# Reading a nanobody interface, one step at a time

The target is a DUF86 domain-containing protein from Coriobacteriia, and the binder is a 125-residue nanobody. Nothing here is measured: the structures are predicted, and each effect reflects how a model scores the interface.

Target sequence: MRRERQVPENARAFIIQKVIRNAELINRRIEENYITKDSYARSTDYQGLLTMPMLRICELVSEYTIVFEGIDPEYPWRDVAKMRSKIAHPYGGFDFDFVWEAIQVDLPGLVAVCKRAIC

Starting nanobody: QVQLVESGGGSVQAGGSLRLSCAASGSTSKIYALGWFRQAPGKEREGVAALVRYPDKAYYADSVKGRFTVSLDNAKNTVYLQMNSLKPEDTALYYCAAAKGLIGFILGPSDYDYWGQGTQVTVSA

Co-folded model of the target and the binder:
Amino acid sequence: MRRERQVPENARAFIIQKVIRNAELINRRIEENYITKDSYARSTDYQGLLTMPMLRICELVSEYTIVFEGIDPEYPWRDVAKMRSKIAHPYGGFDFDFVWEAIQVDLPGLVAVCKRAIC
Amino acid sequence: QVQLVESGGGSVQAGGSLRLSCAASGSTSKIYALGWFRQAPGKEREGVAALVRYPDKAYYADSVKGRFTVSLDNAKNTVYLQMNSLKPEDTALYYCAAAKGLIGFILGPSDYDYWGQGTQVTVSA
């Protein structure tokens, strides 16, 4: 059974803010290191730098799925939770190309939905 | 389940314009992304334009940037593709597609769950 926690209202904002902070960390690291799709694809250091916060986001959403579904039930939160399996294949290896594309395409919407909840 | 019905295809001369429509019905409130794909004879299906609804943001293949515009009418659950300055190489069967989950590769077909039947666009020299 997946772990789902009941949380008080003040702790909800803290949990949601953790997702936002990890997303902002990704964007800051891209900006500060001038990371492009090409340099990311060729650097295991850059791949790790961006993938770790993405995995943290997936784990937070997985642990607190009810909190996030409470923000917007039409948003695909369970797909965010399951994104870990797309990033880290069960038989080893990481799909770093998927991480890059998800950062560009999916991450902005996730951040926007989360920010609406704490504004 | 989502059903997608394309319309608006036809024949035009190079330099002309067409507007494609894709009407979505069924459980449409959970659609995360809508895309337009095309397939010319002997070629693989390729993404042309797509729209992610969180936030509403459009993406385009390099070959169509500045000529094609994707838009959404939420009230009608209809996505449009305005195609201007058409070229013979735009000739293809155009498909509408929808996804309910995160997409990653927005112009790649793999993560789109629902597909229309296609509408033919033919551009003569």

Numbering runs sequentially along each chain, not by an antibody scheme.

The starting design meets a mostly helical surface with all three binding loops. CDR1 lies against the target's E74–P76 loop, CDR2 reaches target Y75 and the helical stretch from V105 to V113, and CDR3 spans the helices carrying target V80 and F98. Each step is made on the current lead, initially this design, and compared with it.

## 1. Y59N and F105Y

Binder Y59, in CDR2, rests on target V105, while F105, in CDR3, covers target D97, F98 and E101. The pair scores far below the current lead. N59 has no lasting contact, Y105 keeps only E101, and binder I103 loses its backbone hydrogen bond to target D106. Lost packing probably matters, but neither replacement can be blamed individually.

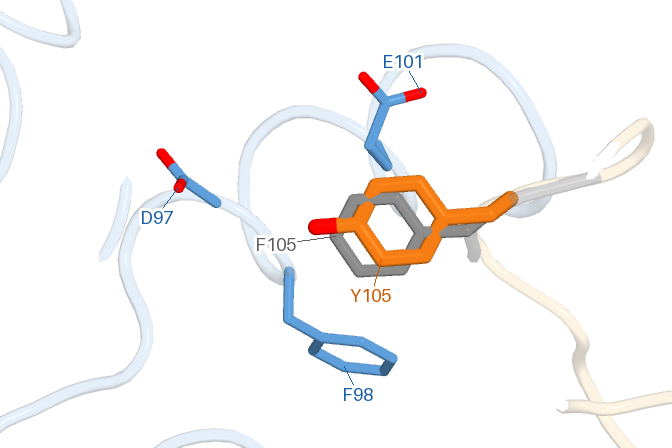
F105Y beside target D97, F98 and E101, with the old side chain gray, the new one orange and target residues blue. The close-ups each come from a single predicted structure, whose polar contacts are dashed; only those that persist from model to model count as bonds in the text.

## 2. G104I and F105M

In CDR3, G104 hydrogen-bonds through its backbone to target D106, and F105 lies on the D97–E101 patch. These replacements are predicted to weaken binding. I104 reaches target F98, E101 and A102 but gives up the bond, while M105 finds no stable partner. Flexible methionine may be a poor substitute for a flat ring.

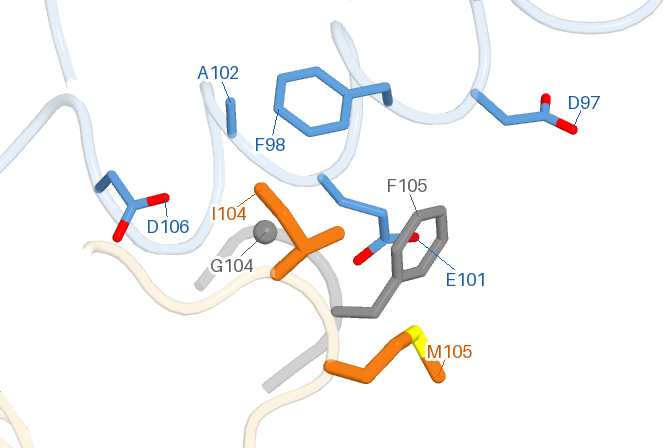
G104I and F105M near target F98, E101, A102 and D106.

## 3. F105L

This time the binder's ring on target D97, F98 and E101 alone is replaced, by leucine. The design scores far below the current lead. L105 makes no consistent contact, and binder I103 and G104 both lose their backbone bonds to target D106. The ring apparently helps hold the neighboring loop in place.

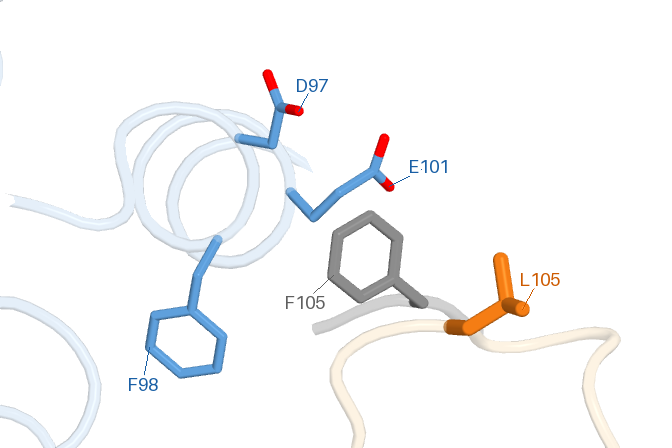
F105L beside target D97, F98 and E101.

## 4. L102Y and D111W

Within CDR3, L102 nestles against target P76, D79, V80 and D106, whereas D111 only grazes target K86. Predicted binding weakens. Y102 adds contacts with target Y75 and M83, and W111 meets target F98, but binder I103 loses its bond to D106. The extra bulk may displace the loop; more contacts need not mean a better fit.

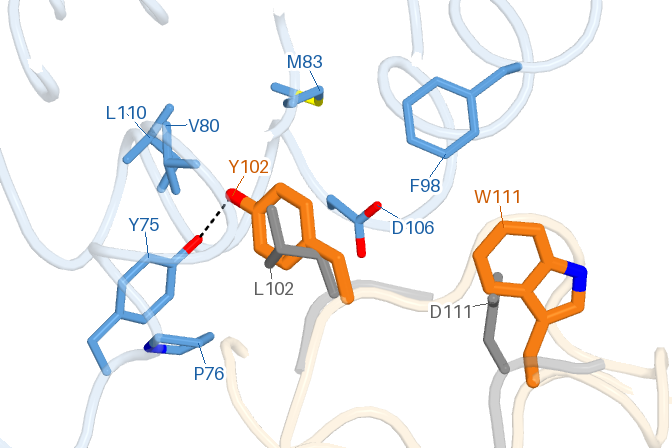
L102Y and D111W among target Y75, P76, V80, M83 and F98.

## 5. Y54S and G104S

CDR2's Y54 leans on target Y75 and V113, with a backbone bond to G109; binder G104 bonds to target D106. The result falls far below the current lead. S54 hardly reaches G109, and S104 trades D106 for target K86 and F98. Binder I103 also releases D106, suggesting a shifted CDR3, though either serine could be responsible.

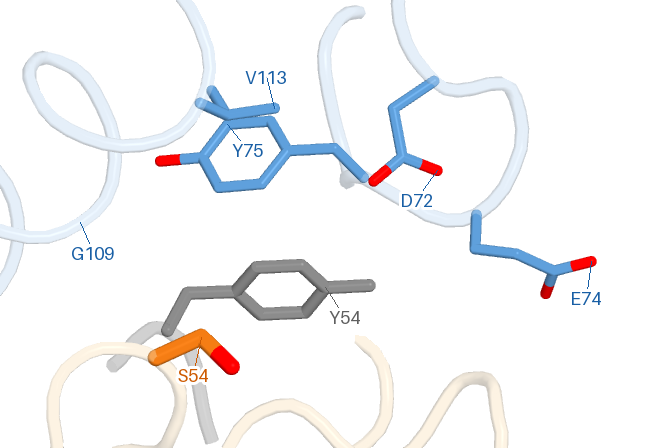
Y54S near target Y75, G109 and V113.

## 6. Y32F

Y32, in CDR1, sits on target P76 and hydrogen-bonds to D106. Replacing it with phenylalanine is predicted to weaken binding sharply. The model can no longer place the nanobody reliably. Since only a hydroxyl is removed, its bond to the aspartate is probably an anchor.

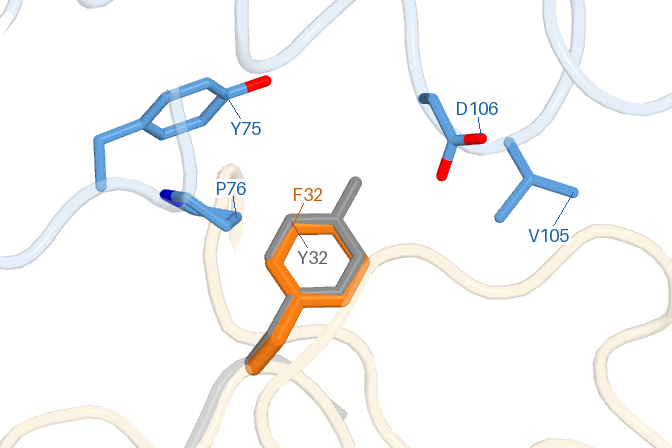
Y32F near target Y75, P76 and D106.

## 7. G104A

Binder G104, whose backbone bonds to target D106, gains a methyl group. This design scores above the current lead and takes its place. A104 retains the bond while contacting target F98, E101 and A102. A methyl seems large enough to fill this space and small enough to leave the backbone seated.

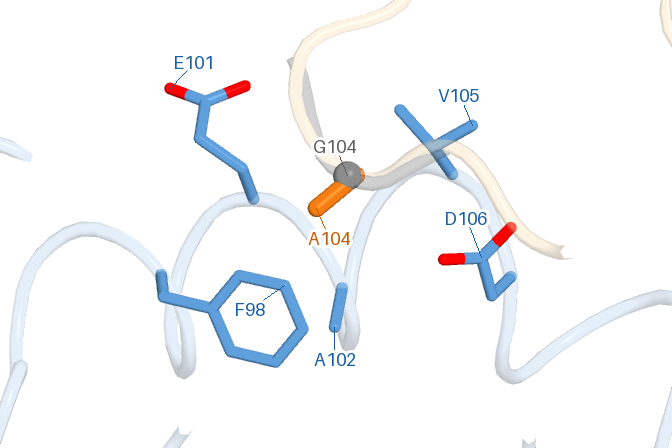
G104A among target F98, E101, A102 and D106.

## 8. Y32S and I103K

Both binder residues bond to target D106, I103 through its backbone, and Y32 also covers target P76. The variant scores far below the current lead. No trustworthy binding geometry emerges. Losing Y32 could suffice, given step 6, so the lysine's effect remains unknown.

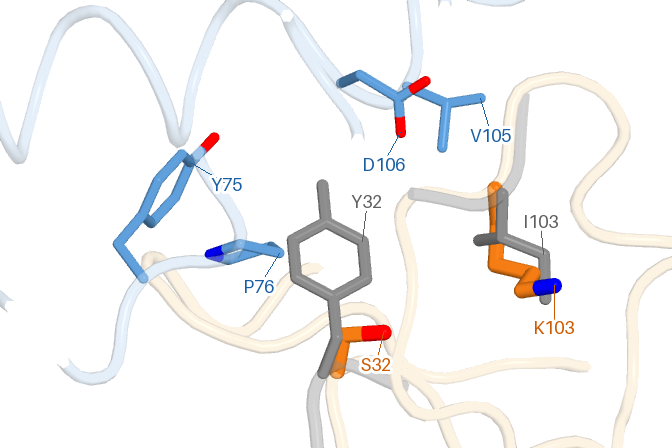
Y32S and I103K near target P76 and D106.

## 9. F105L

Leucine again replaces the binder's ring over target D97, F98 and E101, now beside A104. A large weakening of binding is predicted. L105 merely brushes E101, and binder A104 loses target E101 and A102. The alanine's packing appears to depend on its aromatic neighbor.

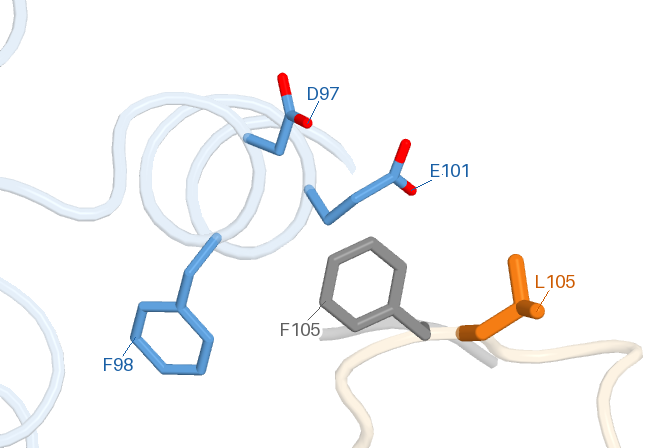
F105L next to target D97, F98 and E101.

## 10. K100T and I103V

In CDR3, K100 skims target P76, and I103 makes a backbone bond to target D106. The pair is predicted to strengthen binding and becomes the current lead. T100 still only skims P76, V103 keeps the bond, and binder P55 settles against target P108. These small contact changes do not explain the gain or show which replacement provides it.

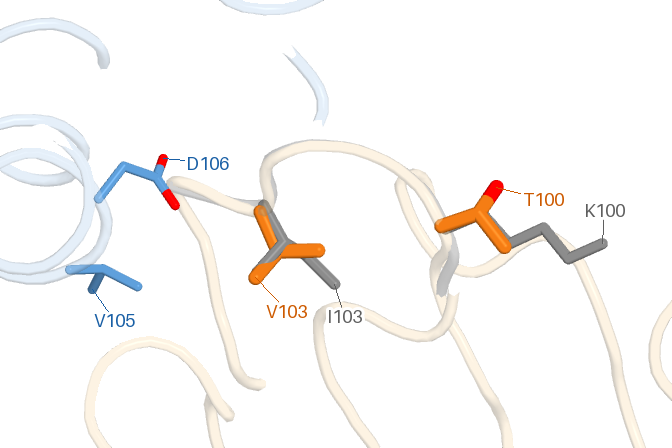
I103V and K100T, with target V105 and D106.

## 11. L102G and A104I

Binder L102 contacts target P76, D79, V80 and D106, now with a backbone bond to D79. Binder A104 fits against target F98, E101 and A102 and bonds to D106. The new design lands far below the current lead. Its position on the target is uncertain. Stripping one hydrophobic anchor while crowding a tight space could plausibly unseat CDR3.

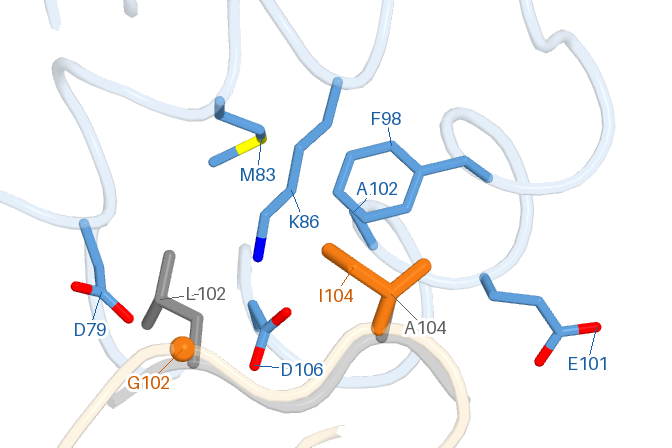
L102G and A104I, overlaid on the earlier design's pose, near target D79, F98, A102 and D106.

## 12. K30R and A104R

CDR1's K30 forms a salt bridge with target E74, while binder A104 occupies the space by target F98, E101 and A102. Two arginines greatly weaken predicted binding. R30 loses the bridge; R104 forms one with target D95 and still touches F98. However, neither binder 103 nor 104 now bonds to target D106, a loss the new charge pair seemingly cannot offset.

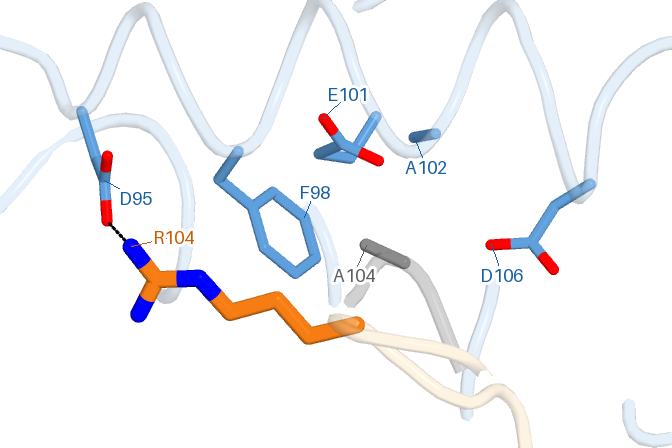
A104R near target D95, F98 and D106.

## 13. Y32L and D111Q

Binder Y32 engages target P76 and D106, and D111 lies at the margin near target K86. This pair scores far below the current lead. L32 keeps P76 but cannot make the side-chain hydrogen bond, Q111 has no regular partner, and binder Y54 leaves target Y75 and V113. The missing hydroxyl is again the likeliest cause.

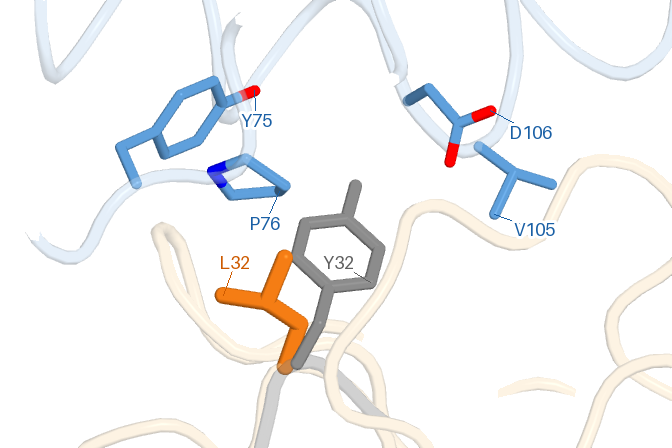
Y32L beside target P76 and D106.

## 14. V52P

V52, in CDR2, makes only glancing contact with target V105. Proline here is predicted to weaken binding. P52 has no persistent contact, and although binder Y32, Y54 and Y59 each gain one, A104 loses its bond to target D106. Proline's backbone constraint may alter how the loops sit together.

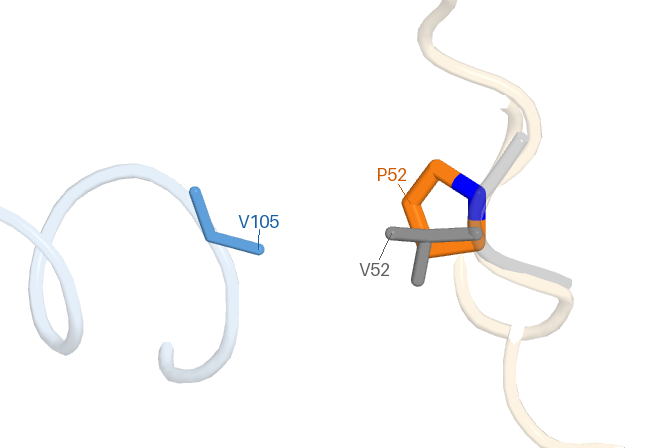
V52P near target V105.

## 15. Y54V and I106V

Binder Y54 lies against target Y75 and V113, and CDR3's I106 against target V105. The score is essentially unchanged, and the current lead stays. V54 contacts target G109 instead, V106 keeps V105, and binder Y32 picks up Y75. Smaller hydrophobic side chains seem adequate at both positions.

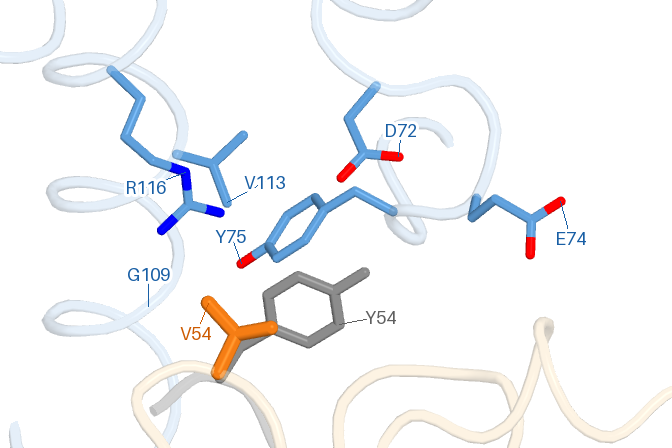
Y54V near target Y75, G109 and V113.

## 16. Y32F and Y54F

Two binder tyrosines lose their hydroxyls: Y32, on target P76 and D106, and Y54, on target Y75 and V113. Predicted binding drops steeply. F32 contacts Y75 and P76, and F54 keeps Y75 and bonds to target G109 through its backbone. Neither F32 nor binder A104 bonds to D106, so Y32F, harmful alone in step 6, probably dominates.

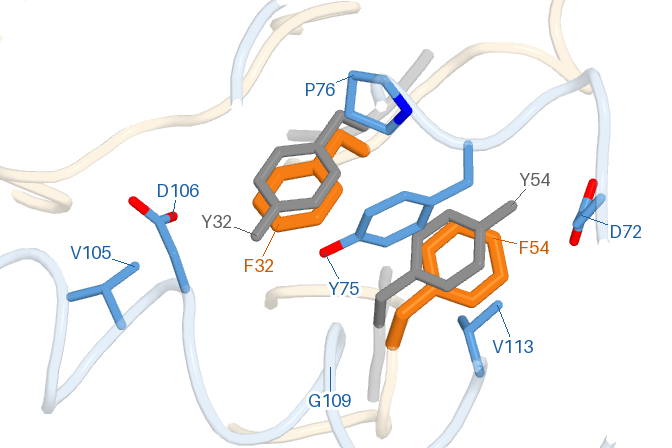
Y32F and Y54F among target Y75, P76, D106 and V113.

## 17. P55S and F105Y

CDR2's P55 rests on target P108, and binder F105 on target D97, F98 and E101. The combination scores above the current lead and is carried forward. S55 scarcely touches the target, while Y105 preserves the ring's packing and adds hydrogen bonds to D97 and the F98 backbone. These bonds may explain the gain, though P55S could contribute. F105Y made neither bond in step 1, so its context seems to matter.

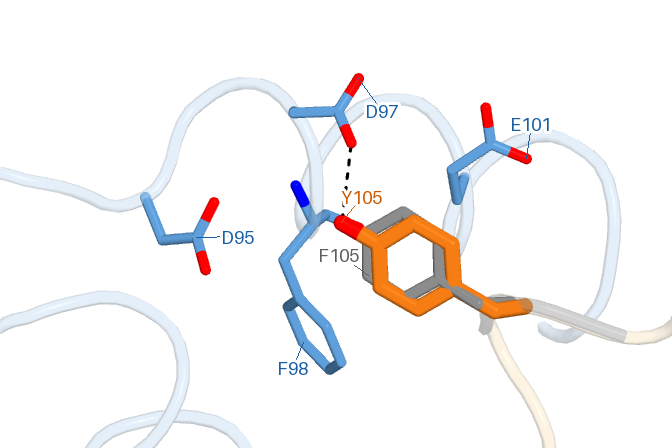
F105Y with target D95, D97, F98 and E101.

## 18. V52T and L102R

Binder V52 grazes target V105; L102 sits against target P76, D79, V80 and D106. The variant scores below the current lead. T52 remains marginal. R102 forms a salt bridge with D106 but abandons P76 and V80, and binder V103 loses its own bond to D106. Leucine's hydrophobic fit appears more useful than the added charge.

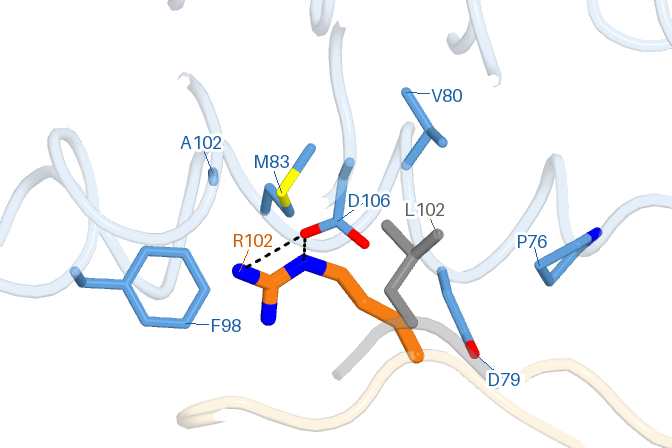
L102R among target P76, D79, V80 and D106.

## What the target wants

The best design comes from step 17 and carries P55S, K100T, I103V, G104A and F105Y. It scores far above the start, with a confidently predicted interface.

Final nanobody: QVQLVESGGGSVQAGGSLRLSCAASGSTSKIYALGWFRQAPGKEREGVAALVRYSDKAYYADSVKGRFTVSLDNAKNTVYLQMNSLKPEDTALYYCAAATGLVAYILGPSDYDYWGQGTQVTVSA

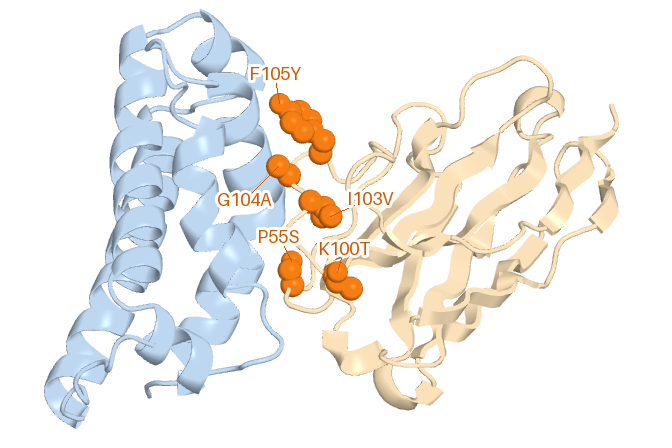
The final complex, with the target pale blue, the binder pale orange and side chains that differ from the start as orange spheres.

The predictions favor an interface centered on target D106, held by the binder's Y32 hydroxyl and the backbone of residues 103 and 104. Around it, they favor leucine at binder 102 against target P76 and V80, alanine at 104 against target F98, E101 and A102, and an aromatic ring at 105, with tyrosine able to bond to target D97. Binder Y59 and I106 cover target V105, while valine appears tolerated at binder 54 and 106.

The modelled results argue against removing the Y32 hydroxyl, making binder 105 aliphatic or putting proline at 52. Less directly, they discourage large side chains at binder 102 and 104. Extra packing and new salt bridges are not predicted to pay when they cost hydrogen bonds to target D106.